User: The target is the acyl-coenzyme A thioesterase PaaI-like protein from Rhodobacterales.

Target sequence: MSSLPSDPKLVKRLTALMGMMPFGAALGVEVIAAADGTVTLEAPLTPPFEAPPGCFAASSVGALGDMAAMLSVTTKLPLTDAMSTMDFTIKMLGNSQGARLRAVGQAKQVGKNTCVGAADIFVQQNGEWIACGTLIATGRRTTLG

Starting binder: LNLYAMRDYADSFVYEFLDENGVDDYELKSTLTVDENFIFTFTAEVELADGRIIRLDNSVKAKGLRAMSIVQMFYPLVKRDIRAFFGN

Computed backbone of the complex, before any changes:
């Protein structure tokens, strides 16, 4: 496996953020890599997220992609700001069978009130990452506090 | 509430303001606790390479808030305390 560019402090922060999100914990999301404008997430296949057995449900693919897209935008924001998804479009490319899902997020635009992120989603088959979905999302930027 | 995740996130505030002051060689120890009155306390001890120690001990009262909202209440307090240590 080629190494991904990654900042350990950013991975720690985003891992903590995922630990505060019950849905992320339920899906078993792991932050694999994080750098300025890009976040890679992985999740294992578990029974609640299958459809059919052995395959990731489209909703699971969309969820991981949404999280990767929005977390990628978050890397470009001050720590006082958060994202909430307004919408996303997922295009399923097939190939949902496998034991692990990977989403590679990219920040596309950081606006004052709205931001755009994208993600490419892959399923692991026979040691290879096979394209499974592609996603674009719009999020609302909110200052916390 | 996942207090360990919340504490880990709050550590990022410490990292940010140490970085703002040019500090990249230190050891951080921190805790986040909550009592029966929903008072959350974030404590941190930063041991700098030159032997100086920054101590943070901040509390906020929060009931019915999401974890991230509670954690973010510490951001301005950490900012204030670290900047004050460096005279900013």
């Amino acid at each position: 496996m080629s190494s991904l560019p990654s900042d350990p402090k950013l991975v720690k922060r985003l891992t903590a953020l995922m630990g505060m999100m019950p849905f992320g914990a339920a899906l078993g999301v792991e932050v694999i890599a994080a750098a300025d404008g890009t976040v890679t997430l992985e999740a294992p296949l578990t029974p609640p997220f299958e459809a059919p057995p052995g395959c990731f449900a489209a909703s699971s693919v969309g969820a991981l992609g949404d999280m990767a897209a929005m977390l990628s935008v978050t890397t470009k924001l001050p720590l006082t700001d958060a994202m909430s998804t307004m919408d996303f479009t997922i295009k399923m490319l097939g190939n949902s069978q496998g034991a692990r899902l990977r989403a590679v997020g990219q920040a596309k635009q950081v606006g004052k009130n709205t931001c755009v992120g994208a993600a490419d989603i892959f399923v692991q088959q026979n040691g290879e990452w096979i394209a499974c979905g592609t996603l674009i999302a719009t999020g609302r930027r909110t200052t916390l506090g | 509430l996942n207090l360990y995740a919340m504490r880990d996130y709050a550590d990022s505030f410490v990292y940010e303001f140490l970085d703002e002051n040019g500090v990249d060689d230190y050891e951080l120890k921190s805790t986040l606790t909550v009592d029966e009155n929903f008072i959350f306390t974030f404590t941190a001890e930063v041991e700098l390479a030159d032997g100086r120690i920054i101590r943070l001990d901040n509390s906020v009262k929060a009931k019915g808030l999401r974890a991230m909202s509670i954690v973010q209440m510490f951001y301005p307090l950490v900012k204030r305390d670290i900047r004050a240590f460096f005279g900013n």

All structures and binding effects here are computed by a model, not measured.

The first trial mutates binder Met6 to Phe and Tyr15 to Met. Met6 rests on target Met20, while Tyr15 touches target Lys9 and hydrogen-bonds to Lys12. Is this variant predicted to be a stronger binder?

Reply: No, it is predicted to be weaker, so the starting design remains the incumbent. Phe6 still meets target Met20, but Met15 only grazes Lys12. Losing the tyrosine's lysine contacts may contribute, though the two mutations cannot be separated.

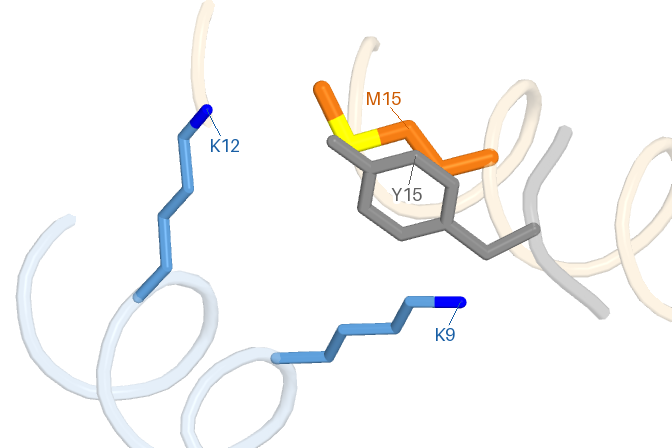
Tyr15 to Met beside target Lys9 and Lys12, with the old side chain gray, the new one orange and target residues blue. Here and below, any dashes link polar atoms that lie close in one sampled model; the text goes by what most predictions agree on, which may be fewer bonds.

User: Binder Ala5 lies against target Ala16 and Gly19, and Met6 against target Met20. With Ala5 to Pro and Met6 to Ser, is the variant predicted to bind more tightly?

Reply: No, far less tightly in the prediction, which cannot place the binder reliably. Proline may disturb the first helix, and serine offers little to a greasy methionine.

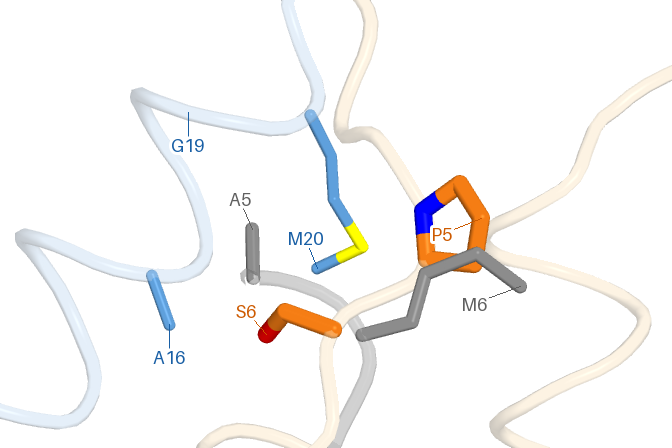
Ala5 to Pro and Met6 to Ser, overlaid on the incumbent's pose near target Ala16, Gly19 and Met20.

User: Binder Tyr9 hydrogen-bonds to target Arg13 and touches Ala16, Leu17 and Met20. Binder Ala67 also meets that methionine. Do Tyr9 to Trp and Ala67 to Ile tighten or loosen the modelled binding?

Reply: They loosen it greatly, by the look of the model. No dependable arrangement emerges, perhaps because the larger side chains crowd each other around target Met20.

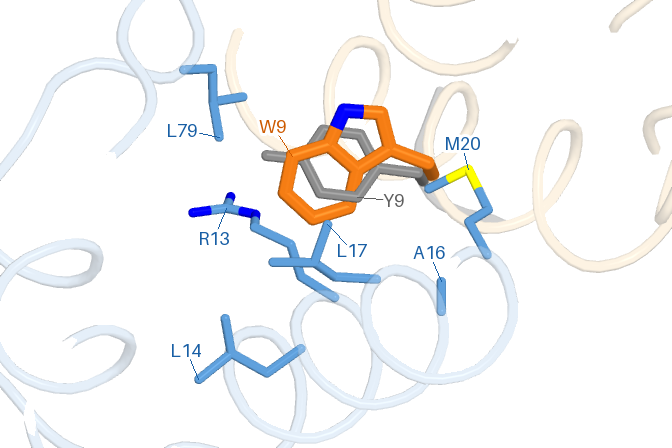
Tyr9 to Trp among target Arg13, Ala16, Leu17, Met20 and Leu79.

User: What is the expected effect of Tyr15 to Gln and Gln72 to Met? Tyr15 engages target Lys9 and Lys12, while Gln72 touches target Leu144 and hydrogen-bonds to the Leu79 backbone.

Reply: They are expected to enhance binding greatly, and this variant becomes the incumbent. Gln15 keeps only target Lys9, while Met72 lies across target Thr80, Leu144 and Gly145. Binder Tyr9 now bonds to the target's Leu79 backbone, and binder Ser69 reaches target Gly145. A flexible, nonpolar methionine plausibly fits this patch better than an amide does.

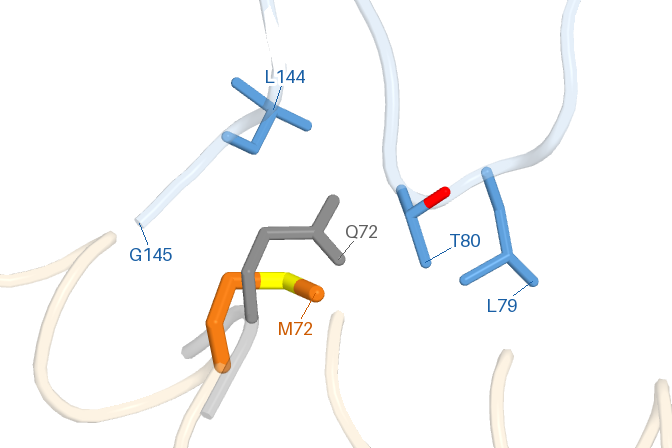
Gln72 to Met beside target Leu79, Thr80, Leu144 and Gly145.

User: Are Phe13 to Ile, Tyr26 to Phe and Met72 to Arg a help, a hindrance or neither? Phe13 touches target Leu79, Tyr26 hydrogen-bonds to target Lys9, and Met72 covers target Thr80, Leu144 and Gly145.

Reply: A large predicted hindrance. Ile13 scarcely reaches target Leu79, Phe26 has no lasting contact, and Arg72 settles on target Ala82 and Leu144. Binder Asp11 also loses its salt bridge to target Lys12. Reduced packing, a missing hydroxyl and a charge beside leucine could each matter.

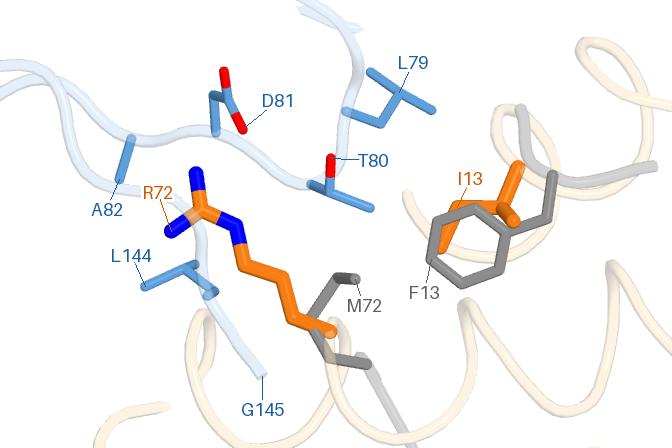
Met72 to Arg and Phe13 to Ile near target Leu79, Thr80, Ala82 and Leu144.

User: Are Met6 to Val and Met72 to Ser expected to make a stronger binder? Met6 contacts target Met20, and Met72 the patch around target Leu144.

Reply: No, a much weaker one, as modelled. Val6 still meets target Met20, but Ser72 only brushes Leu144, and binder Tyr75 loses target Leu79. Serine is probably too short to span the patch.

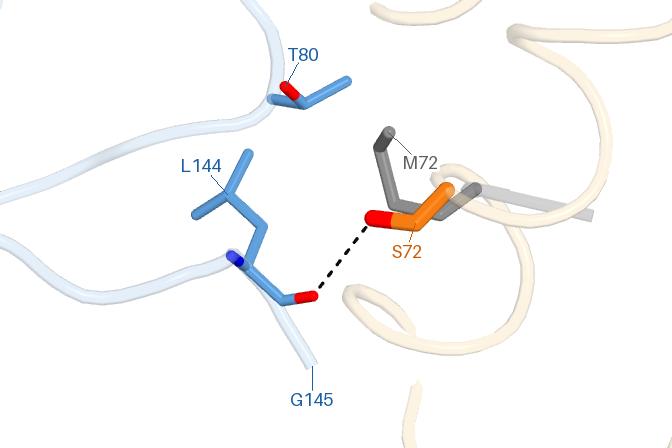
Met72 to Ser beside target Thr80, Leu144 and Gly145.

User: With Gln15 to Tyr, Thr43 to Ser and Asp57 to Asn, is the variant expected to bind more tightly than the incumbent? Gln15 touches target Lys9, and the other two sit on strands without consistent target contact.

Reply: Yes, more tightly by prediction, and all three carry forward into the new incumbent. Tyr15 keeps target Lys9 and regains its hydrogen bond to Lys12, against which binder Asp11 now also packs. Ser43 and Asn57 stay out of the interface, making tyrosine the likeliest contributor, though it is not isolated.

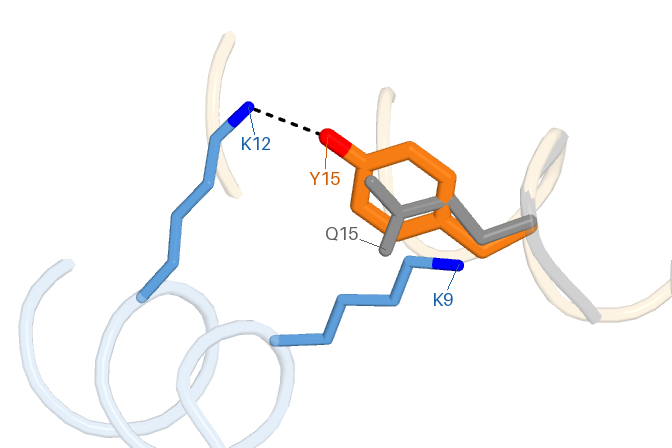
Gln15 to Tyr beside target Lys9 and Lys12.

User: Do Ala5 to Val, Ser12 to Met and Phe13 to Tyr tighten or loosen the predicted binding? Ala5 touches target Ala16 and Gly19, Ser12 target Arg13, and Phe13 target Leu79.

Reply: They loosen it sharply, going by the model. The old partners remain, with Val5 adding target Met20 and Met12 adding target Lys12. However, binder Asn2 loses its hydrogen bond to the target's Gly19 backbone, and binder Asp8 and Asp11 stop packing against target Lys12. Extra bulk may nudge the helix out of place.

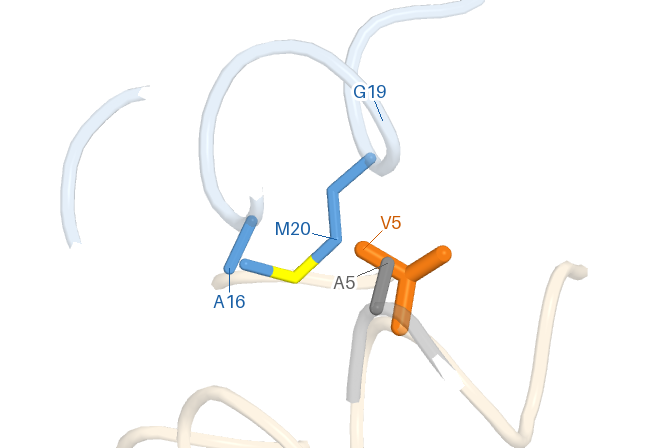
Ala5 to Val beside target Ala16, Gly19 and Met20.

User: What effect is expected from Ala67 to Val and Met72 to Tyr? Ala67 meets target Met20, and Met72 spans target Thr80, Leu144 and Gly145.

Reply: They are expected to diminish binding greatly. Val67 keeps target Met20. Tyr72 touches target Leu79 and Leu144 but leaves Thr80 and Gly145, and it bonds to the Leu79 backbone while binder Tyr9 loses that bond. A rigid ring may follow this surface less well than methionine.

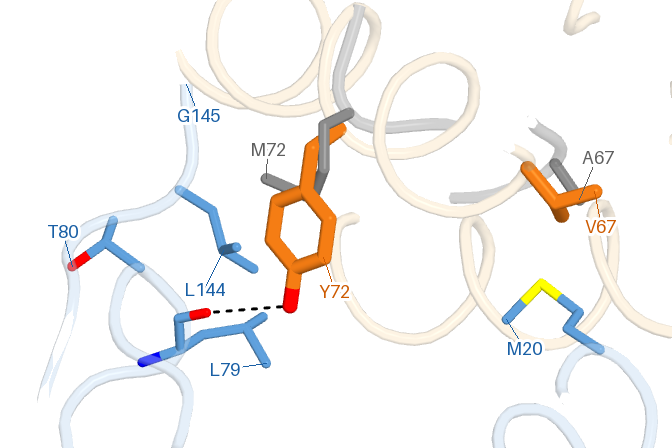
Met72 to Tyr and Ala67 to Val near target Met20, Leu79 and Leu144.

User: Binder Phe13 leans on target Leu79, and Ser69 on target Gly145. What is your verdict on Phe13 to Met with Ser69 to Asn?

Reply: A hindrance, the prediction says. Met13 retains target Leu79, but Asn69 hardly reaches target Gly145. The leucine may prefer a flat ring, or the smaller serine may fit better.

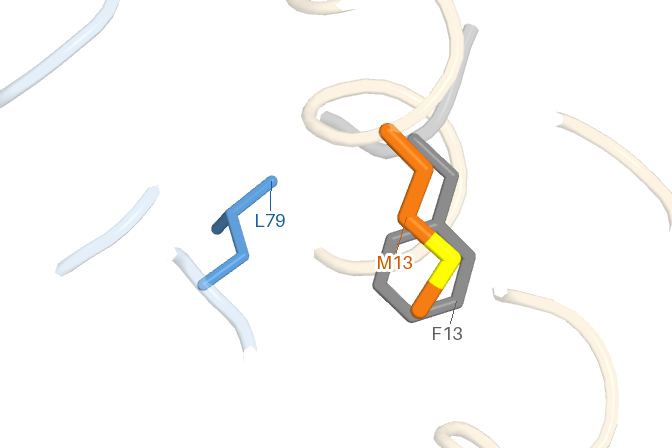
Phe13 to Met beside target Leu79.

User: Is a variant with Ala5 to Met, Ser69 to His and Met72 to Ser predicted to be stronger? Ala5 touches target Ala16 and Gly19, Ser69 target Gly145, and Met72 the patch around target Leu144.

Reply: No, it is computed to be far weaker. Met5 keeps alanine's partners, but binder Asn2 loses its hydrogen bond. His69 only skims target Gly145, and Ser72 holds just target Leu144. Crowding at position 5 and thinner coverage at 72 are both plausible causes.

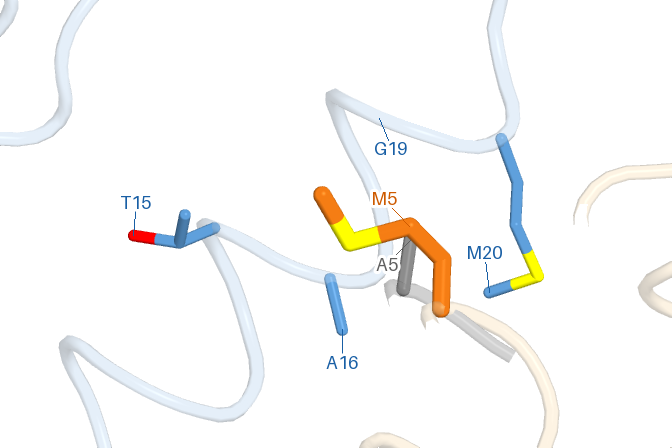
Ala5 to Met near target Thr15, Ala16, Gly19 and Met20.

User: With Ala5 to Phe and Ser12 to Gln, is the binder expected to hold more tightly? Ala5 faces target Ala16 and Gly19, and Ser12 target Arg13.

Reply: No, it is predicted to hold much less tightly. Both positions keep their partners, and Gln12 adds target Leu79. Yet binder Tyr75 loses that leucine, and binder Tyr26 loses its bond to target Lys9, suggesting that larger residues here disturb the fit elsewhere.

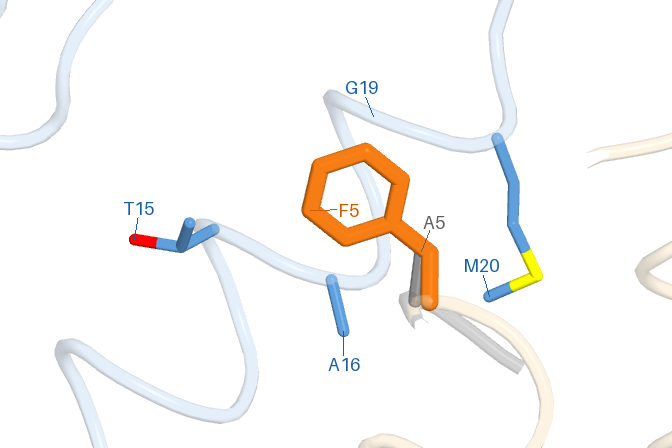
Ala5 to Phe near target Thr15, Ala16, Gly19 and Met20.

User: Binder Asp11 forms a salt bridge with target Lys12, while Tyr15 bonds to that lysine and touches target Lys9. With Asp11 to Gly and Tyr15 to Phe, is the computed binding tightened or loosened?

Reply: Greatly loosened, to judge from the model, which finds no trustworthy placement. The carboxylate and hydroxyl that held the lysine are both gone, and glycine may also destabilize the helix.

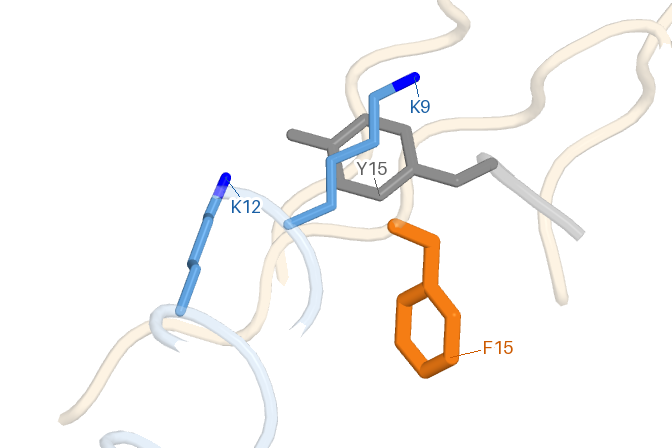
Tyr15 to Phe, overlaid on the incumbent's pose beside target Lys9 and Lys12.

User: What should I expect from Tyr9 to Met, Ser12 to Trp and Ala67 to Tyr? Tyr9 links the target's Arg13, Ala16, Leu17 and Met20 with its Leu79 backbone. Ser12 touches target Arg13, and Ala67 target Met20.

Reply: Binding is expected to fall steeply, and the complex is too uncertain to assign contacts. Removing a central ring while enlarging two small residues probably spoils the match in shape.

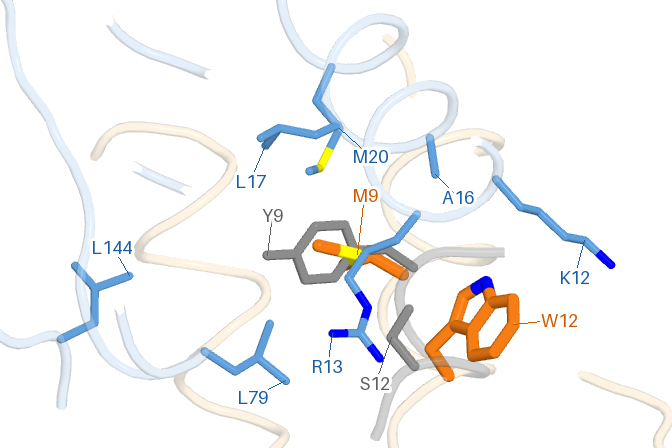
Tyr9 to Met and Ser12 to Trp among target Arg13, Ala16, Leu17, Met20 and Leu79.

User: Do Tyr15 to Arg and Ser69 to Lys help, hinder or neither? Tyr15 engages target Lys9 and Lys12, and Ser69 touches target Gly145.

Reply: They are predicted to hinder severely. Lys69 gains a hydrogen bond to the target's Gly145 backbone, but Arg15 puts positive charge near target Lys12, and binder Asp11 loses its salt bridge. Repulsion is a likely contributor.

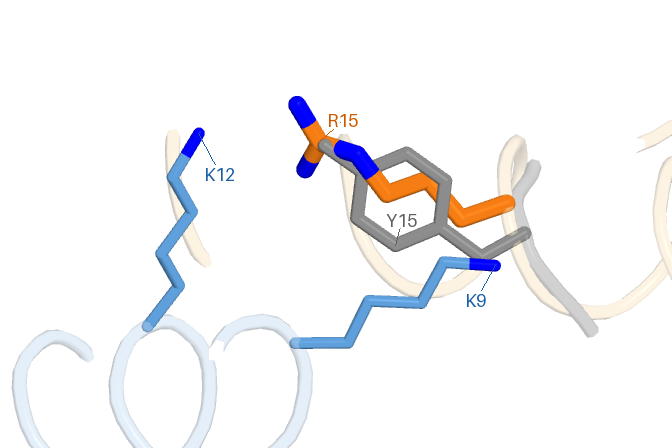
Tyr15 to Arg beside target Lys9 and Lys12.

User: Are Ala5 to Thr, Asp11 to Tyr and Ser12 to Leu expected to give a stronger binder? Ala5 meets target Ala16 and Gly19, Asp11 pairs with target Lys12, and Ser12 touches target Arg13.

Reply: No, a far weaker one by prediction, with no convincing bound arrangement. Giving up the negative charge and adding bulk along the helix could both be responsible.

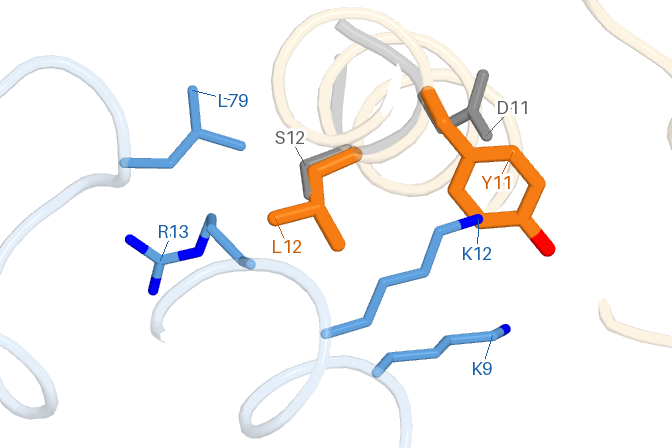
Ser12 to Leu and Asp11 to Tyr, overlaid on the incumbent's pose near target Lys9, Lys12, Arg13 and Leu79.

User: Which design is best overall?

Reply: The incumbent from the seventh trial: LNLYAMRDYADSFVYEFLDENGVDDYELKSTLTVDENFIFTFSAEVELADGRIIRLNNSVKAKGLRAMSIVMMFYPLVKRDIRAFFGN

It carries Thr43 to Ser, Asp57 to Asn and Gln72 to Met, with Tyr15 restored. It is predicted to bind far better than the start, through a confidently modelled interface. Met72 is the only changed residue in steady contact with the target, so it probably supplies much of the gain.

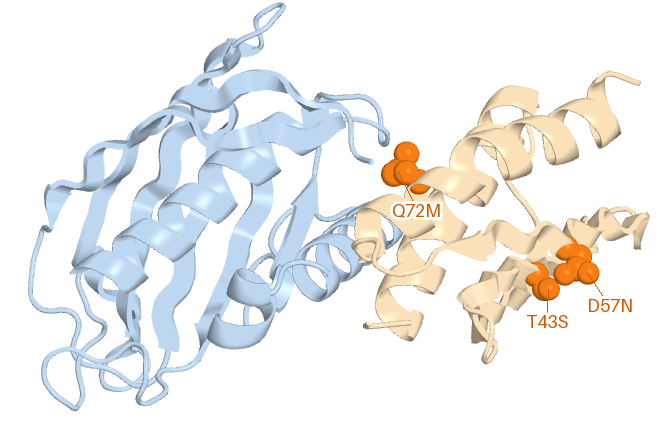
The whole final complex, with the target pale blue, the binder pale orange and side chains that differ from the start as orange spheres.

User: What does this target want from a binder?

Reply: The predictions favor a central Tyr9 on the binder, lying against target Arg13, Ala16, Leu17 and Met20 and bonding to the Leu79 backbone. Around it they favor nonpolar packing: binder Met72 across target Thr80, Leu144 and Gly145, binder Phe13 and Tyr75 on target Leu79, and binder Met6 and Met68 on target Met20. For target Lys9 and Lys12, they favor acidic or hydroxyl-bearing partners, here binder Asp11, Tyr15 and Tyr26.

Because the mutations come in groups, each preference is an inference. With that limit, the predictions favor keeping binder positions 5, 12, 67 and 69 small, and avoiding proline or glycine in the first helix, positive charge at 15, and short, charged or aromatic replacements for Met72.